# Mutating a minibinder against a bacterial short-chain dehydrogenase/reductase

The target is a bacterial short-chain dehydrogenase/reductase (SDR).

Target sequence: MVGSIPTNTPEAAERMKINMRLEAGKIAPFTLALLSEQAKDITGQIFGVRNNEIYLFSQPRPIRTAHNSEGWTVESCVERAIPMLQGSFTPLQLSRDVFPWDPV

Starting binder: MKVIGIAQLPGDYVIVILIILLPSPKLPPGEYNVSTLVIEIPKEYFNFQIEELKKEARKLIKKYFKNGGEAERALMNAYDSAQEQFKELINN

Computed backbone of the complex, before any changes:
């Protein structure tokens, strides 16, 4: 595999546009499938598309809780609840951070 | 049907979220089944990619949908909304 392509030349910009046209052709079929009558009973599902891959995301689930028997105010949410949960924040990840191959 | 387009810019990629709301005979009128599609687009090429997505979608709607006008309007409105949100995000 050849090394990285410079991202700020006219030649690199044109290659990216070609790849984007190809990617649009890969994203659109599933987008339209989800708009079709055959998909009308799908509900509560989260999908992704990258290159020739279609992802199904896991459902959101609680992973940590913060409790206050006296209830929460805006101030106590900011001062206590958020700091209690911050240690469990997940990193922002893209599909490239989860799957080891790059689309070309 | 309805499609809601959302754009988020957490870094060097725009995250486009399409929320697709479809009616179903199994649901009361006015209620929708909901699907979500997540698309990642490089920030520098966002508007270009959205326009290509629109073009491809129009081709497929013409090819596969008997009466695709509603789907086309819903999806184009969602993409247009994502573009406006992106414009606001990059302008602060």

All structures and changes in binding described here are computed predictions, not measurements.

## p.Ser35Thr

Ser35, in the binder's third strand, only grazes target Leu34, Ile42, Gln45 and Phe47. With threonine here, predicted binding is improved. Thr35 rests against target Ile42 and Phe47, and binder Gln8 gains contact with target Leu92. The added methyl probably fills hydrophobic space, and threonine's branching suits a strand. This variant becomes the parent.

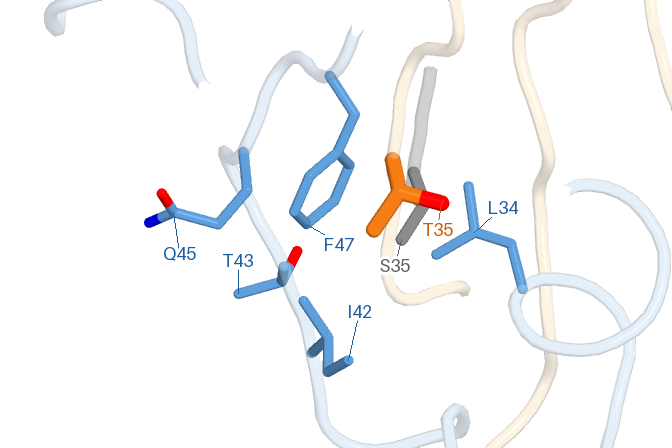
Binder p.Ser35Thr near target Leu34, Ile42 and Phe47, with the old side chain gray, the new one orange and target residues blue. These views use one predicted model apiece and draw its polar contacts as dashes; the text goes by what most predictions agree on, which may be fewer bonds.

## p.Pro10Ala, p.Val34Thr and p.Thr36Ile

Binder Pro10, in the first strand, touches target Leu92. In the third strand, Val34 makes backbone hydrogen bonds to target Thr43 and Gly44, while Thr36 pairs with target Gln45 and Phe47 and leans on Ile46.

Together, the mutations are predicted to be helpful. All those contacts persist, and binder Ile15 now reaches target Leu92. Isoleucine may be a better neighbor for target Ile46, but no mutation can be credited alone. All three are carried forward.

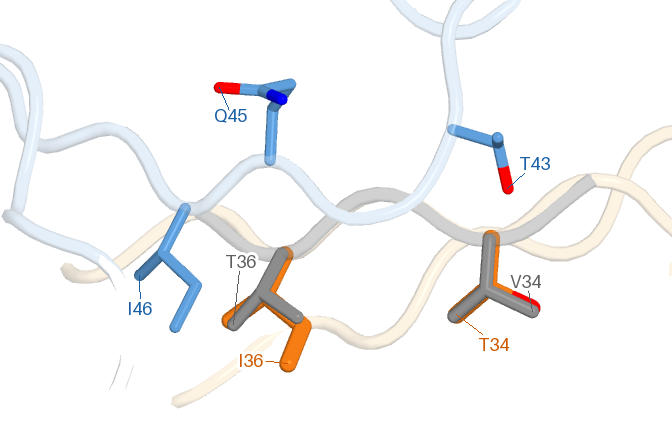
Binder p.Val34Thr and p.Thr36Ile with target Thr43, Gln45 and Ile46.

## p.Gln49Met

Gln49, in the binder's first helix, touches target Met20 and hydrogen-bonds to its backbone. Methionine leaves predicted binding unchanged. It gives up the bond but lies across target Met20, Glu23 and Ala24, so broader packing may offset the loss. The parent stays.

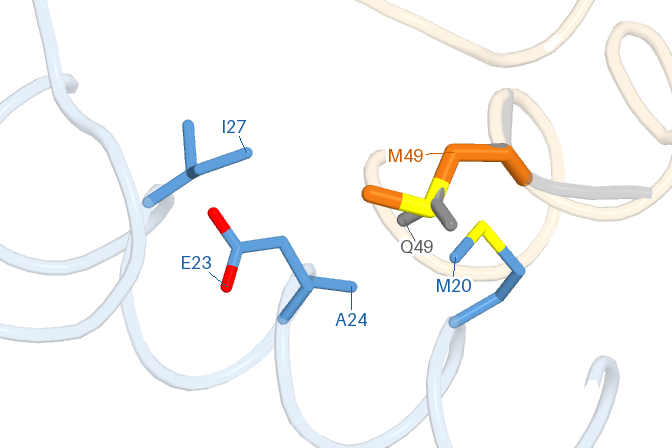
Binder p.Gln49Met beside target Met20, Glu23 and Ala24.

## p.Asp12Ser

Binder loop residue Asp12 has no steady target contact in the parent, although it forms a salt bridge with target Arg96 in the starting design. Predicted binding is reduced with serine, which is not kept.

Ser12 finds no steady partner either. Binder Tyr13 gains a hydrogen bond to target Arg96, while binder Gln8 and Ile15 lose target Leu92. The loop may help position its flanking strands, but the local contacts do not explain the result.

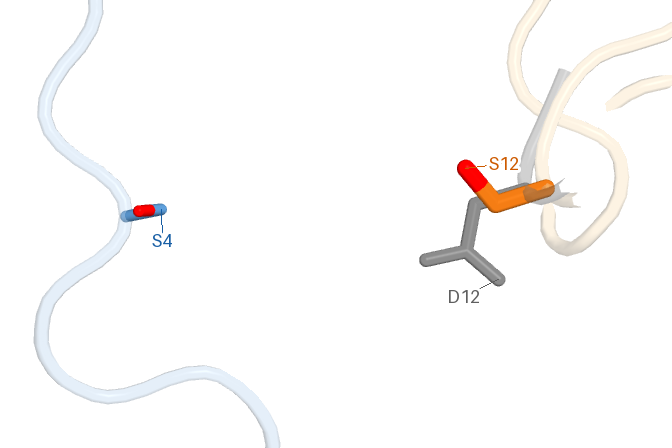
Binder p.Asp12Ser with target Ser4.

## p.Lys26Arg, p.Glu40Lys and p.Tyr45Phe

Binder loop residue Lys26 forms a salt bridge with target Asp41. Glu40, in the third strand, touches target Leu94 and Ser95 and hydrogen-bonds to Ser95's side chain and backbone. Tyr45, in the following loop, meets target Met16 and Met20.

The combination is predicted to be harmful and is dropped. Arg26 keeps the salt bridge, and Phe45 keeps both methionines and adds target Thr7. Binder Lys40, however, loses the hydrogen bonds, and binder Gln8, Tyr13 and Ile15 lose contacts with target Leu92 or Leu94. The charge reversal is the likeliest cause, though it is not isolated.

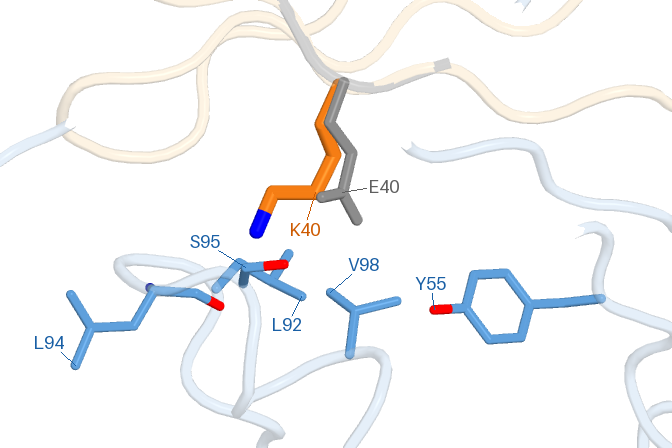
Binder p.Glu40Lys near target Leu94, Ser95 and Val98.

## p.Phe65Val

Phe65, in a binder loop, covers target Leu32, Leu35 and Ser36. Shrinking it to valine is predicted to be harmless. Only the contact with target Leu32 remains, suggesting that the ring's extra reach adds little. The parent is retained.

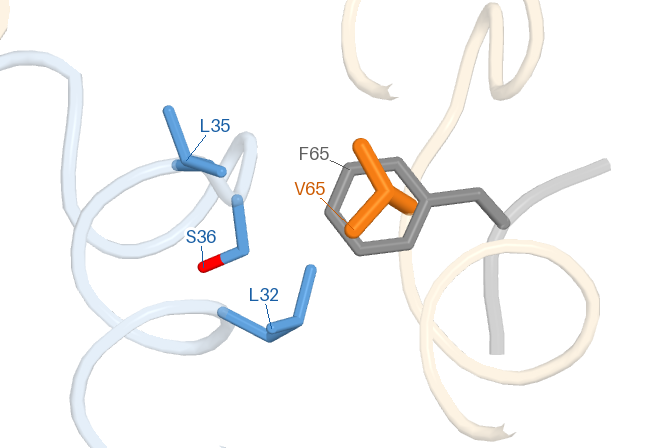
Binder p.Phe65Val beside target Leu32, Leu35 and Ser36.

## p.Leu22Ile

Leu22, in the binder's second strand, lies against target Leu35 and Lys40. Predicted binding is unchanged with isoleucine, so leucine stays. Ile22 keeps only target Lys40, which binder Pro25 no longer touches. Other binder residues around target Leu35 may make the lost packing dispensable.

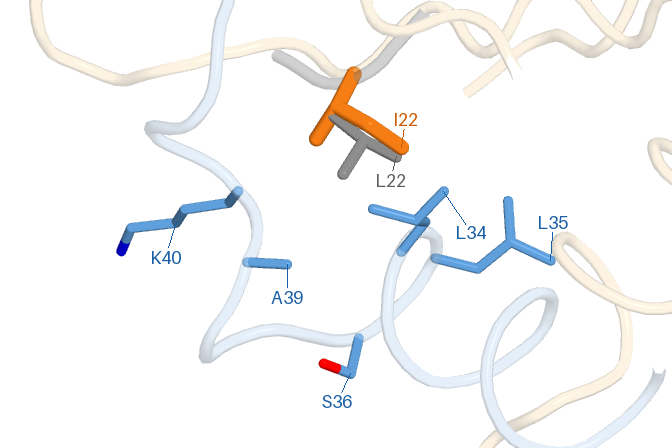
Binder p.Leu22Ile near target Leu35 and Lys40.

## p.Glu40Tyr

Binder Glu40, which touches target Leu94 and hydrogen-bonds to Ser95, is now replaced alone. Tyrosine reduces predicted binding and is not adopted.

The ring reaches target Phe99 but makes neither bond to Ser95. Binder Gln8 and Ala10 also lose target Leu92, and binder Tyr13 loses target Arg96. Glutamate's polar contacts may hold this part of the target against the binder.

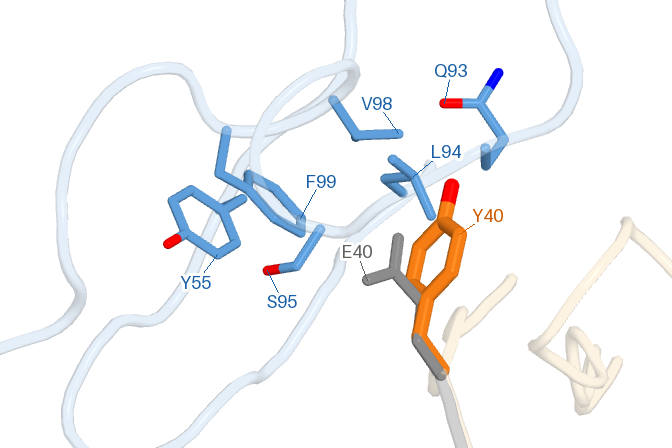
Binder p.Glu40Tyr among target Leu94, Ser95 and Phe99.

## p.Ile17Tyr

Ile17, in the binder's second strand, has no steady contact with the target. The change to tyrosine is predicted to be helpful, and this variant becomes the parent. Tyr17 merely brushes target Leu92, too little to explain the gain. The larger ring might instead steady the binder's own sheet.

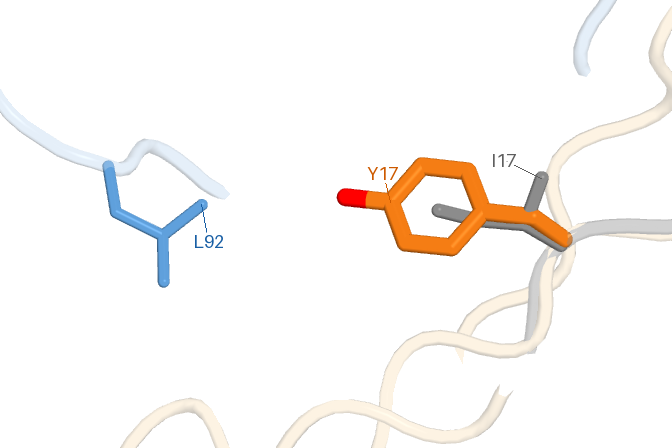
Binder p.Ile17Tyr near target Leu92.

## p.Ile15Ala, p.Thr34Val and p.Leu75Gln

Binder Ile15, in the second strand, touches target Leu92 and Leu94. Thr34 bonds through its backbone to target Thr43 and Gly44, and Leu75, in the second helix, meets target Thr31 and Leu35.

Predicted binding is reduced, and the set is discarded. Val34 preserves the backbone bonds, but Ala15 hardly reaches target Leu94 and Gln75 keeps only target Leu35. Binder Leu37 also loses target Leu34. Thinner hydrophobic packing is a plausible cause, though the mutations cannot be separated.

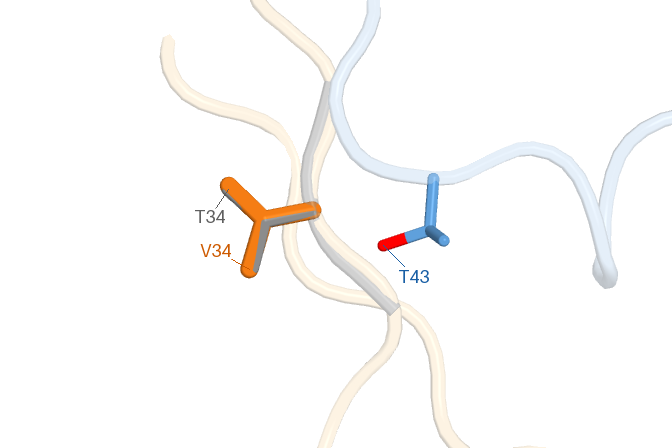
Binder p.Thr34Val beside target Thr43.

## p.Pro25Lys

Binder loop residue Pro25 sits against target Lys40. With lysine in its place, predicted binding is unchanged. Two positive charges now lie close together, but flexible lysines can probably let water screen the repulsion. The parent keeps proline.

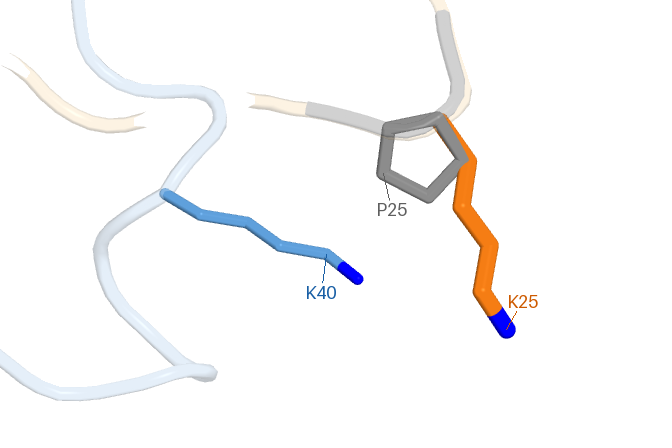
Binder p.Pro25Lys next to target Lys40.

## p.Leu60Lys

Leu60, in the binder's first helix, contacts target Ala28, Pro29 and Leu32. Lysine is predicted to be harmless but is not carried forward. It keeps target Ala28 and Pro29, probably because its hydrocarbon stem can partly stand in for leucine.

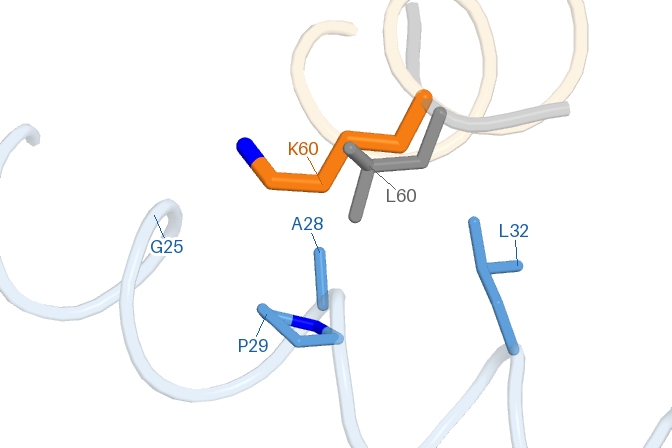
Binder p.Leu60Lys near target Ala28, Pro29 and Leu32.

## p.Pro23Met

Pro23, in a binder loop, only skims target Lys40. Methionine makes no difference to predicted binding. Its contact is just as faint, so the longer side chain apparently finds nothing to grip. The parent stands.

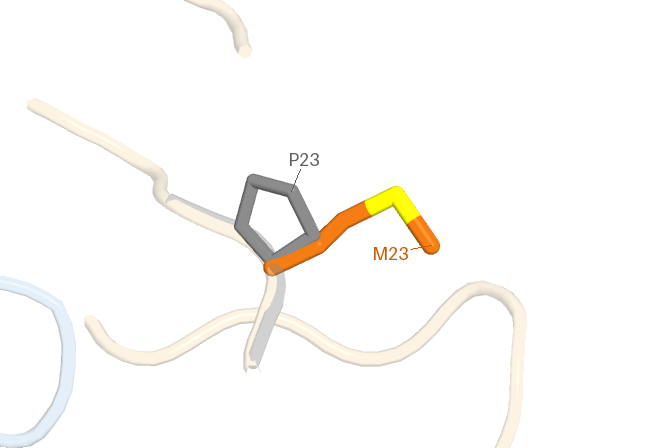
Binder p.Pro23Met, with no target residue close enough to be drawn.

## p.Phe48Glu

Phe48, in the binder's first helix, lies across target Lys17, Met20 and Arg21. Predicted binding is unchanged with glutamate, which is not kept.

Glu48 touches only target Met20, and binder Val38 loses its backbone bond to target Val49. New contacts from binder Gln49, Glu52 and Glu56 along the helix may compensate, as may a negative charge near the target's basic residues.

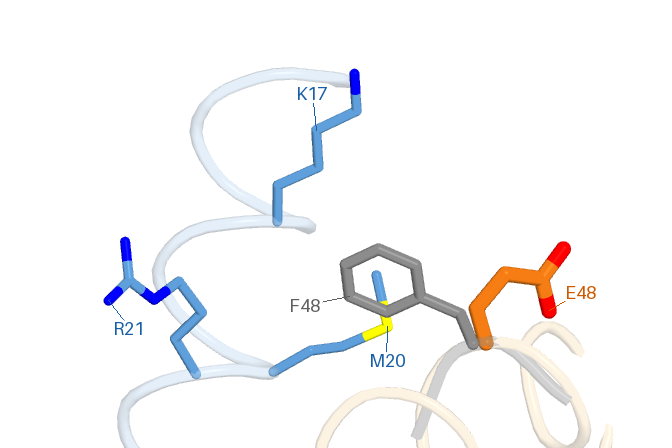
Binder p.Phe48Glu facing target Lys17, Met20 and Arg21.

## p.Pro42Glu

Pro42, at the end of the binder's third strand, touches target Met20. The mutation is predicted to be harmless, and the parent stays. Glu42 makes only glancing contact with target Met16 and Met20, so close packing here seems optional. Meanwhile, target Arg96 trades a salt bridge with binder Asp12 for a hydrogen bond with binder Tyr13.

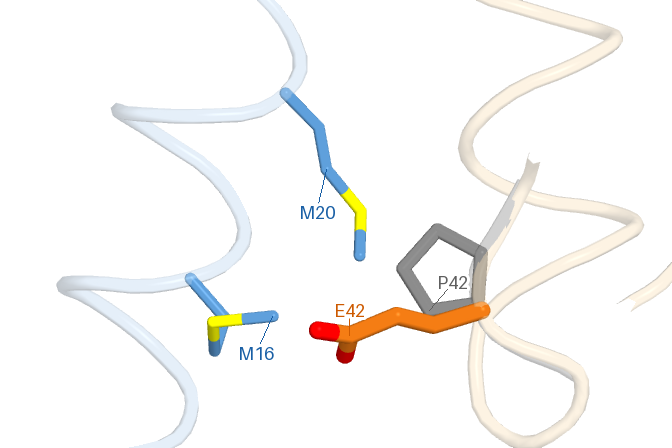
Binder p.Pro42Glu near target Met16 and Met20.

## p.Leu37Met, p.Glu40Lys and p.Glu52Lys

Binder Leu37, in the third strand, nestles among target Phe30, Thr31, Leu34, Phe47 and Gly48. Glu40 hydrogen-bonds to target Ser95, and Glu52, in the first helix, touches target Arg21.

Predicted binding is sharply reduced, and none of the three is kept. Met37 exchanges target Thr31 for Val49. Binder Lys40 bonds to the backbone of target Leu94 instead of Ser95, and Lys52 places a positive charge beside target Arg21. Binder Gln8, Asp12 and Tyr13 lose target Leu92, Arg96 and Leu94, respectively. Losing Glu40 probably contributes, but each mutation's share is unknown.

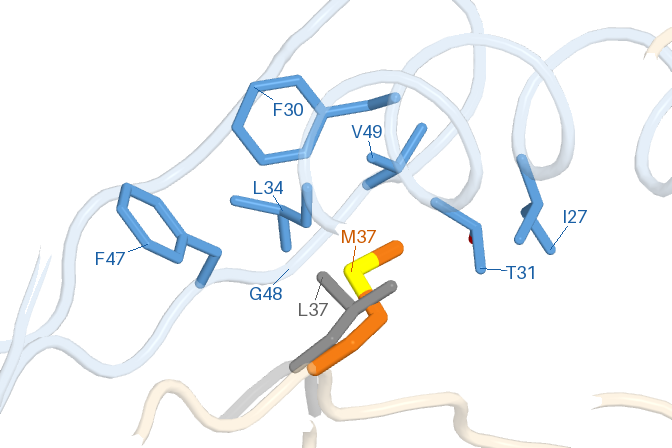
Binder p.Leu37Met among target Phe30, Thr31, Leu34, Phe47 and Val49.

## p.Phe48Tyr

Binder Phe48, resting on target Lys17, Met20 and Arg21, gains a hydroxyl. Predicted binding is unchanged, so phenylalanine stays. Tyr48 keeps those contacts and adds a hydrogen bond to target Arg21, which may do little more than replace one with water.

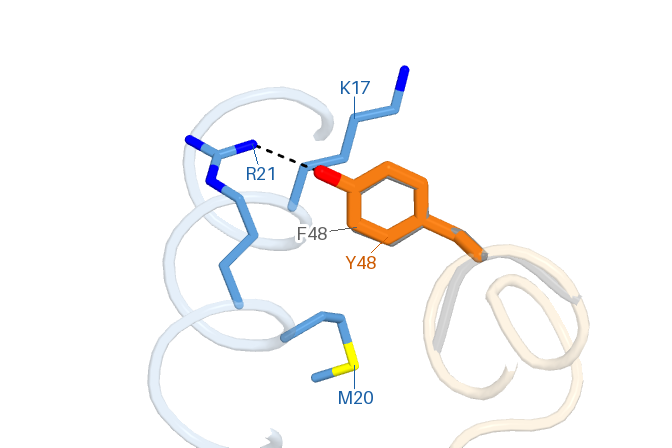
Binder p.Phe48Tyr with target Lys17, Met20 and Arg21.

## p.Glu40Leu

Binder Glu40, beside target Leu94 and bonded to Ser95, becomes a nonpolar residue of similar size. This is predicted to be harmful, and the parent is retained.

Leu40 touches target Ser95, Val98 and Phe99, but its side chain cannot hydrogen-bond. Binder Gln8, Asp12 and Tyr13 again lose target Leu92, Arg96 and Leu94. As with tyrosine, new hydrophobic contact does not seem to replace the bonds to Ser95.

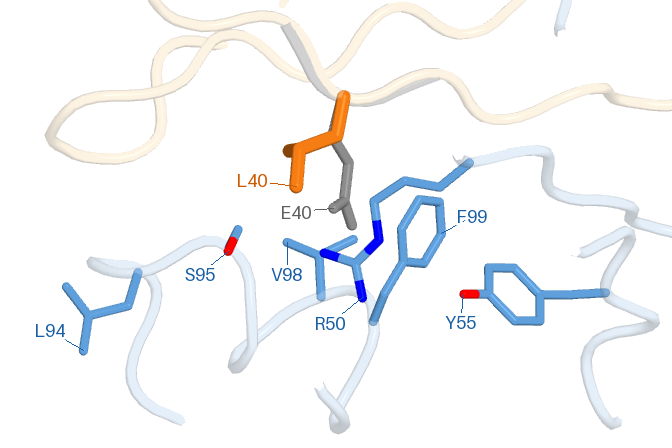
Binder p.Glu40Leu near target Ser95, Val98 and Phe99.

## The best design

The best design is the p.Ile17Tyr variant, which also carries p.Pro10Ala, p.Val34Thr, p.Ser35Thr and p.Thr36Ile. Its predicted binding is greatly improved over the start, and its interface is modelled with confidence.

Final sequence: MKVIGIAQLAGDYVIVYLIILLPSPKLPPGEYNTTILVIEIPKEYFNFQIEELKKEARKLIKKYFKNGGEAERALMNAYDSAQEQFKELINN

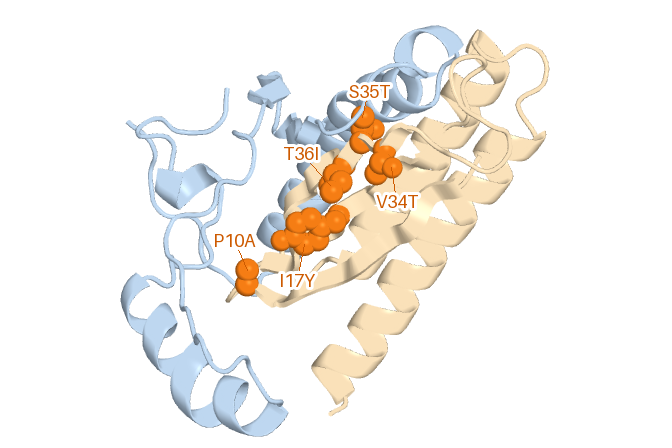
The whole final complex, with the target pale blue, the binder pale orange and side chains that differ from the start as orange spheres.

## What this target wants from a binder

The predictions favor a binder strand that pairs with the target's backbone from Thr43 to Val49. Binder positions 34, 36 and 38 make those bonds and carry the branched residues threonine, isoleucine and valine. Between them, Thr35 is preferred to serine against target Ile42 and Phe47, and Leu37 occupies the hydrophobic patch around target Phe30 and Leu34.

The clearest side-chain preference is for glutamate at binder position 40, hydrogen-bonded to target Ser95. Every variant replacing it, whether with tyrosine, leucine or, alongside other mutations, lysine, has reduced predicted binding. Nearby, the predictions favor Asp12 over serine and Tyr17 over isoleucine, for less clear reasons. Keeping binder Ile15 and Leu75 hydrophobic and avoiding lysine at position 52 also look prudent, though that evidence comes only from combined mutations.

Binder positions 22, 23, 25, 42, 48, 49, 60 and 65 accept the substitutions tried without predicted gain or loss. Extra contacts alone are a poor guide: the predictions favor snug packing along the paired strand and disfavor giving up the hydrogen bonds to target Ser95 for hydrophobic bulk.